Researcher: The surface this binder covers is a mostly helical face, rich in leucine and alanine, on a STAS domain-containing protein from Rhodobacterales. The binder is a 72-residue minibinder.

Target: MSDSYRLPARLDLPAAEPLAQALRGRLGANMTLDGSDVTHLGALCLQVLLSAARTVRHAGHDFALVNASDRLTEQLASLGFTPDRLSGGAE

Starting binder: GVLKEPLEFAPHAPASLVTMIKYVKNIIKQFKEEIEEAKTSKQFSEKDKKIYVEVLSKLLKQYQKRLKELEQ

Modelled complex:
């Protein structure tokens, strides 16, 4: 259902604070992020996603990144992540 | 602030030490590139540049410490 959040296309440095603010409002429930539009993921935005995943799971909720674009998947893979395992080793 | 929650590093569940070192080196490379981007970007105020460089540098140091531990 409509509890997913569609990530913007460019998760670069200027996007880091807006992303953190958007996710802060969602930390109290299951978090599903839609990565279909993403064309670029910067390291700071990755840290924001990892922090959100950890916080959500620590609170007893699920974290999921769905519909990851090919470019997002490639960037994650180069850093040792997959969309399914973005929770920072919580698997 | 930009990032108020603790940022903890846990990027992987690697099959081998060599693979773990590779991933940590890739993360370090990306943080170094973003530090340079923050310093040279025309999109940020001088105050925001300072904040981004400080946050990125702190994370870079954490990953560099992790790499050093892995390479012992």
């Amino acid at each position: 259902m409509s509890d997913s959040y569609r990530l913007p296309a460019r998760l670069d440095l200027p996007a880091a604070e807006p992303l953190a603010q958007a996710l802060r409002g969602r930390l109290g429930a299951n978090m599903t992020l839609d990565g279909s539009d993403v064309t670029h993921l910067g390291a700071l935005c990755l840290q924001v996603l990892l922090s959100a995943a950890r916080t959500v799971r620590h609170a007893g909720h699920d974290f999921a990144l769905v519909n990851a674009s090919d470019r997002l998947t490639e960037q994650l893979a180069s850093l040792g992540f997959t969309p399914d395992r973005l929770s920072g080793g919580a698997e | 602030g930009v990032l108020k929650e603790p940022l903890e590093f846990a990027p992987h569940a690697p099959a081998s030490l060599v693979t773990m070192i590779k991933y940590v080196k890739n993360i370090i490379k990306q943080f170094k590139e973003e530090i340079e981007e923050a310093k040279t970007s025309k999109q940020f105020s001088e105050k925001d540049k300072k904040i981004y460089v400080e946050v990125l540098s702190k994370l870079l140091k954490q990953y560099q410490k992790r790499l050093k531990e892995l390479e012992q």

How do they meet?

Modeller: All structures and outcomes here are computed, not measured. The binder's first helix lies against target L44, Q47, V48 and R54. Its second runs from target L79 past A43 to L13, and its third covers L13, L44 and Q47. Each step compares one substitution with the baseline, the best design so far.

Researcher: Does E to K at position 34 damage the interface?

Modeller: Yes, predicted binding suffers greatly. Binder E34 hydrogen bonds to the backbone of target A43 and L44, and with lysine no reliable pose emerges. Those backbone groups probably need a hydrogen bond acceptor, which lysine's side chain lacks.

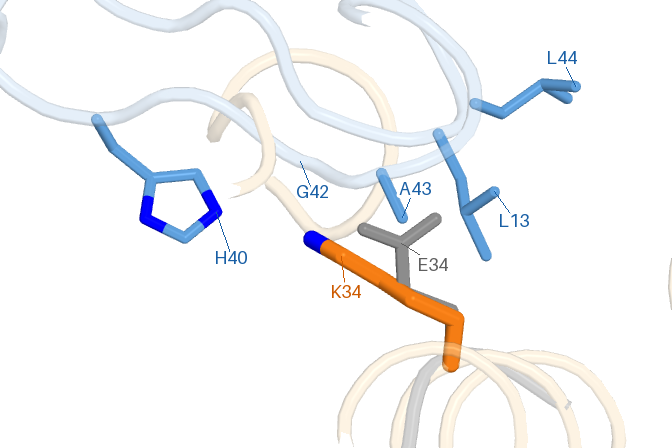
E to K at position 34, overlaid on the earlier pose near target A43 and L44, with the old side chain gray, the new orange and target residues blue. In every panel, a dashed line is a polar contact in that particular model; some don't hold up in repeat predictions, and the text doesn't count them.

Researcher: Does Y to E at position 52 bind more or less avidly than the baseline?

Modeller: Far less avidly, by prediction. Binder Y52 rests on target L13 and L44, whereas the glutamate variant cannot be placed with confidence. Burying a charge against leucines is presumably too costly.

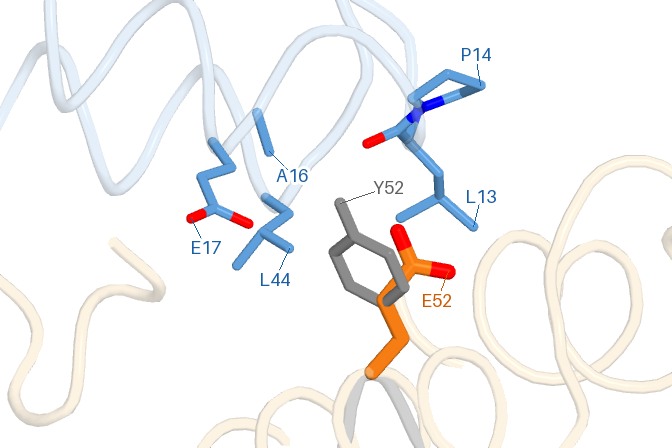
Y to E at position 52, overlaid on the earlier pose near target L13 and L44.

Researcher: Is the interaction reinforced by L to T at position 56?

Modeller: No, it is likely undermined. Threonine still touches target L44, and binder Y52 gains target E17, but a shorter, more polar side chain probably covers L44 less well than leucine.

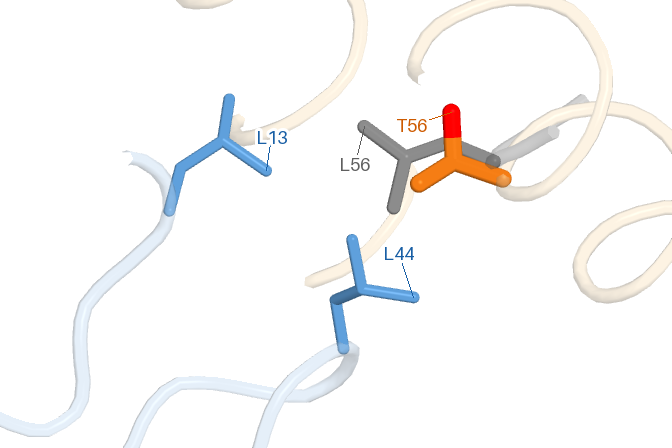
L to T at position 56, with target L13 and L44.

Researcher: What does Y to V at position 23 do to affinity?

Modeller: It sharply reduces predicted affinity. Binder Y23 spans target S78, L79 and G80. Valine keeps G80 and picks up F81 but loses the other two, while binder E37 leaves target L13. The ring's reach seems to matter.

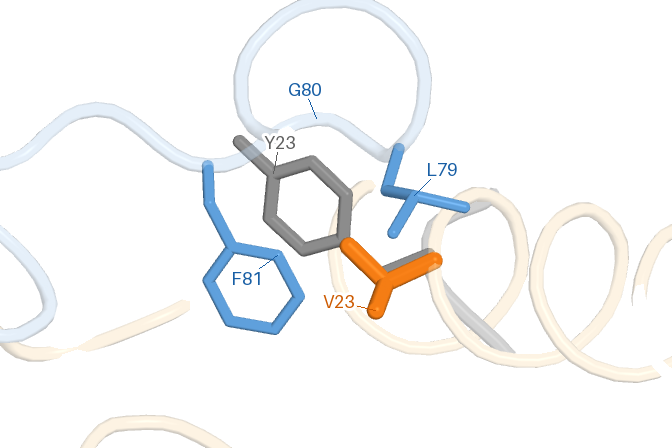
Y to V at position 23 near target L79, G80 and F81, with the old binder overlaid on the new pose.

Researcher: Does P to Y at position 6 make a weaker binder?

Modeller: No, it is predicted to be stronger, and becomes the baseline. The proline has no lasting contact. Tyrosine lies against target A20, V48 and S51 and hydrogen bonds to the A20 backbone, while its own backbone bonds to Q47 and S51. Binder V2 also reaches target E17, Q21 and R24. The benefit could come from the ring or from freeing the backbone of proline.

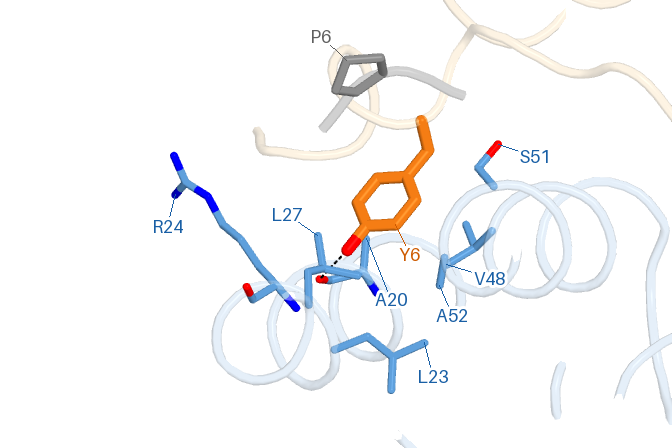
P to Y at position 6 near target A20, V48 and S51, with the old binder overlaid on the new pose.

Researcher: Is E to Q at position 34 bad news for binding?

Modeller: It is neutral in the prediction, so E34 stays. Glutamine keeps the bond to the target L44 backbone, and binder Q30 takes over the one to A43. Taken with the lysine result, this suggests an acceptor matters more than a negative charge.

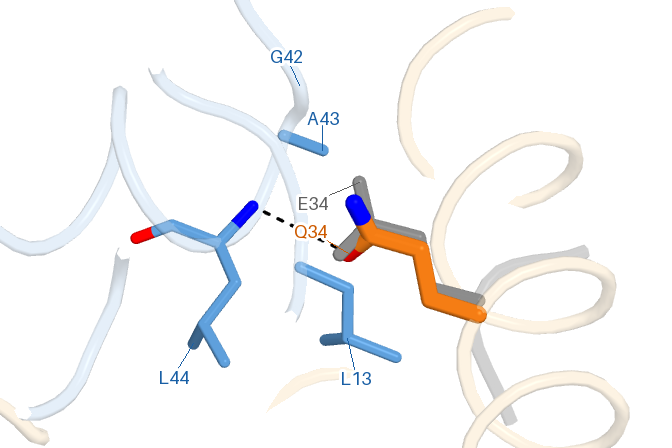
E to Q at position 34, with target L13, A43 and L44.

Researcher: Does P to V at position 14 harm the interface?

Modeller: No, binding likely holds, and the baseline stands. Binder P14 only grazes target R85, and valine grazes R85 and G80, so little seems to be at stake.

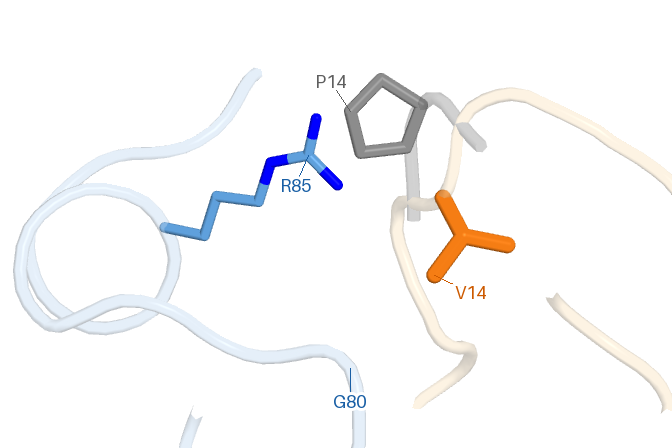
P to V at position 14 near target G80 and R85, with the old binder overlaid on the new pose.

Researcher: Is binding tighter or looser with L to S at position 7?

Modeller: About equal, by prediction, so L7 remains. Leucine only brushes target Q47, and serine makes no persistent contact. Binder Y6 loses its hydrogen bonds to target A20, Q47 and S51, which suggests they are dispensable.

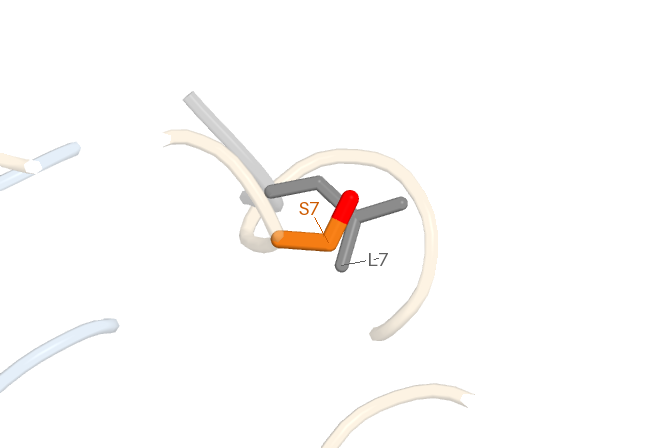
L to S at position 7, with no target residue near enough to draw.

Researcher: Does F to W at position 44 strengthen the interaction?

Modeller: No, it likely weakens it. Either ring sits on target L13 and P14. With tryptophan, however, binder E8 loses its salt bridge to target R54, and binder Y23 and I27 leave target L79, although binder N26 gains it. The bulkier ring may nudge the whole binder.

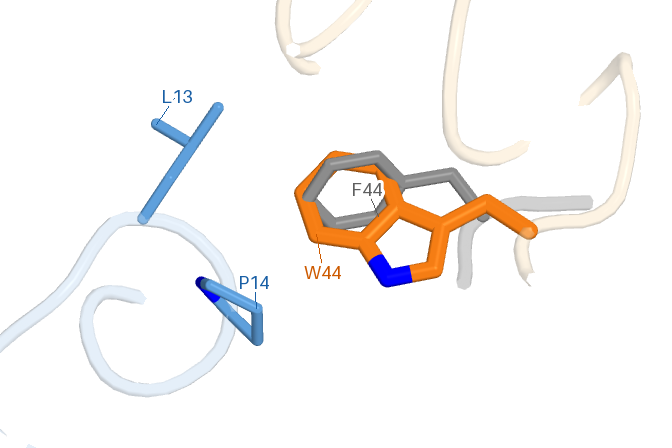
F to W at position 44, with target L13 and P14.

Researcher: How does Y to Q at position 6 affect affinity?

Modeller: Predicted affinity is essentially unchanged, and Y6 stays. Glutamine holds none of tyrosine's contacts with target A20, V48 or S51. The earlier gain may therefore owe more to removing proline than to adding a ring.

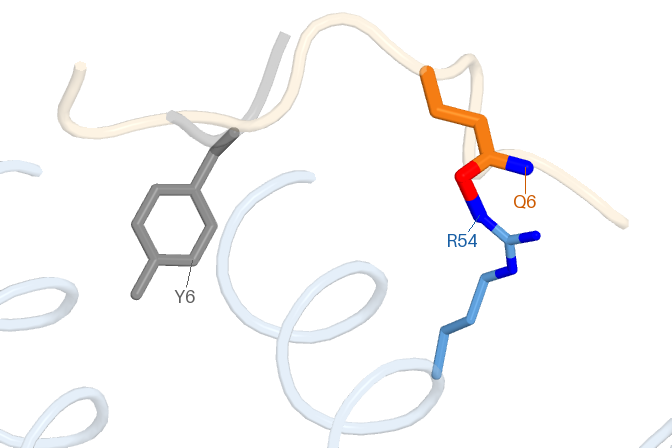
Y to Q at position 6 near target R54, with the old binder overlaid on the new pose.

Researcher: Is the binder weaker with A to R at position 38?

Modeller: Yes, it is predicted to be much weaker. Binder A38 scarcely touches target L13, yet arginine leaves no dependable pose. There may be no room for a long, charged side chain.

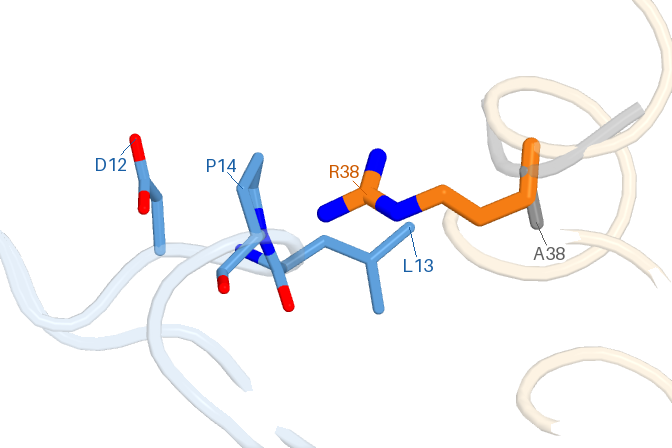
A to R at position 38, overlaid on the earlier pose near target D12, L13 and P14.

Researcher: Does E to Q at position 5 spell trouble?

Modeller: No, the predicted effect is neutral, and E5 remains. Its salt bridge with target R24 gives way to a glancing contact. Charge pairs at an interface's edge often add little, since water competes for them.

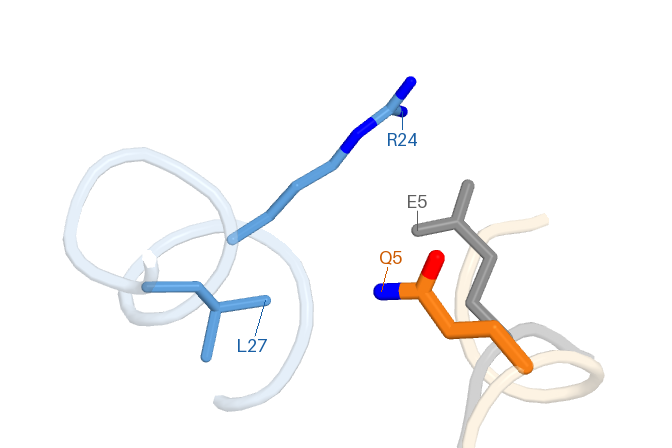
E to Q at position 5, with target R24 and L27.

Researcher: Does Y to I at position 52 damage the interface?

Modeller: No, binding likely holds, though Y52 stays. In this baseline it touches target L13, A16, E17 and L44 and bonds to the E17 backbone. Isoleucine keeps only L13. Given the glutamate result, hydrophobic character appears to be the main requirement.

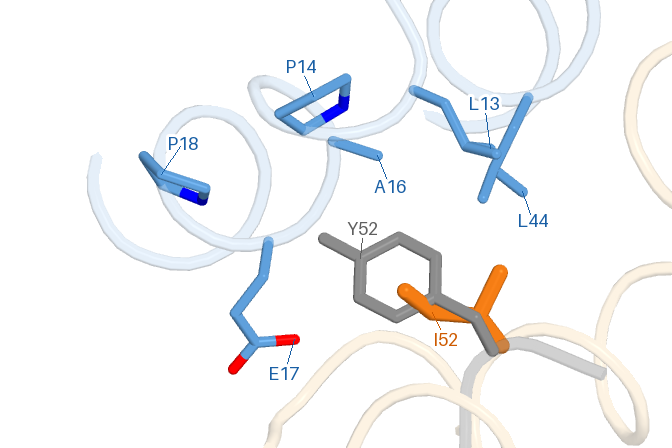
Y to I at position 52, with target L13, A16, E17 and L44.

Researcher: Does I to W at position 27 bind more or less avidly?

Modeller: More avidly, by prediction, and it joins Y6 in the baseline. Isoleucine reaches only target L79. Tryptophan contacts target A43, L46, L50, L79 and F81 and hydrogen bonds to the L79 backbone. It appears to fill a hydrophobic pocket, with its ring NH supplying a polar anchor.

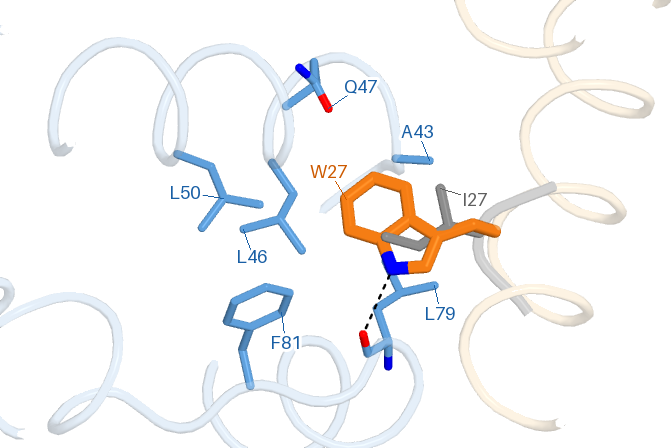
I to W at position 27, with target A43, L46, L50, L79 and F81.

Researcher: Is the interaction reinforced by Q to N at position 30?

Modeller: No, it is likely left as is, so Q30 remains. The shorter amide keeps target A43 and gives up L79, perhaps cheaply because binder W27 already covers it.

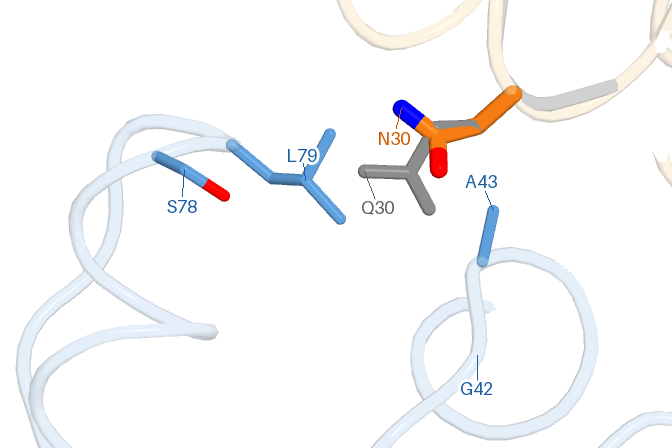
Q to N at position 30, with target A43 and L79.

Researcher: What does P to Y at position 14 do to affinity?

Modeller: It leaves predicted affinity about level, and is not kept. Proline skims target R85 and E91, while tyrosine settles against G80. As with valine, the position seems tolerant.

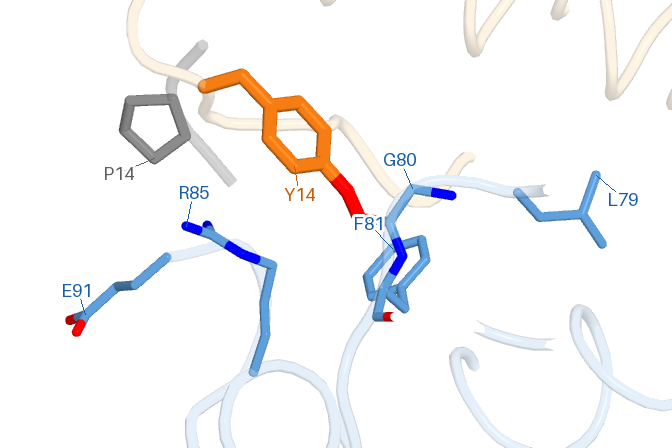
P to Y at position 14, with target G80, R85 and E91.

Researcher: Does P to L at position 11 make a weaker binder?

Modeller: No, it is predicted to be far stronger, and becomes the baseline. Proline just brushes target L50 and F81, and leucine just brushes S51, so its own contacts don't explain the gain. The pose shifts: binder Y6 moves onto target E17, Q21 and R24, and binder V2 loses E17, A20 and Q21. Removing proline may let this segment settle differently.

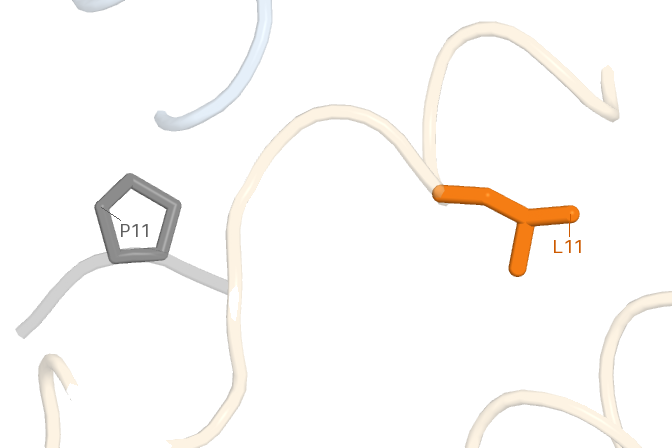
P to L at position 11, with the old binder overlaid on the new pose and no target residue near enough to draw.

Researcher: Which design is best overall?

Modeller: The one combining P to Y at position 6, I to W at position 27 and P to L at position 11. It is predicted to bind far better than the start, with a confidently modelled interface.

Final binder: GVLKEYLEFALHAPASLVTMIKYVKNWIKQFKEEIEEAKTSKQFSEKDKKIYVEVLSKLLKQYQKRLKELEQ

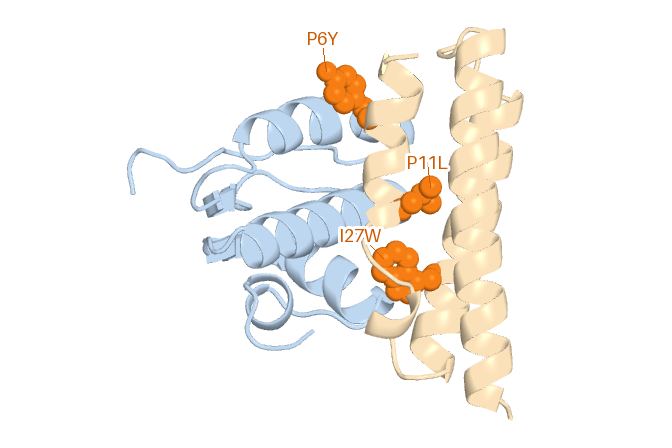
The final complex, with the target pale blue, the binder pale orange and the substituted side chains as orange spheres.

Researcher: What does this target want from a binder?

Modeller: The predictions favor large aromatics around target L79: binder W27 in the pocket and Y23 across S78 to G80. Around target L13 and L44, they favor hydrophobic side chains at binder positions 44, 52 and 56, a small residue at 38, and an acceptor, E or Q, at 34.

They also favor replacing the binder's prolines at 6 and 11. In the final pose, binder F9 lies against target R24, L27, V48, S51 and A52, and the backbone of binder A10 and A13 bonds to target Q47 and S51, though no step tests those residues. Binder positions 5, 7, 14 and 30 tolerate the substitutions tried, all before the pose shifts with L11.

The predictions argue against positive charge at binder positions 34 and 38, negative charge at 52, smaller side chains at 23 and 56, and extra bulk at 44.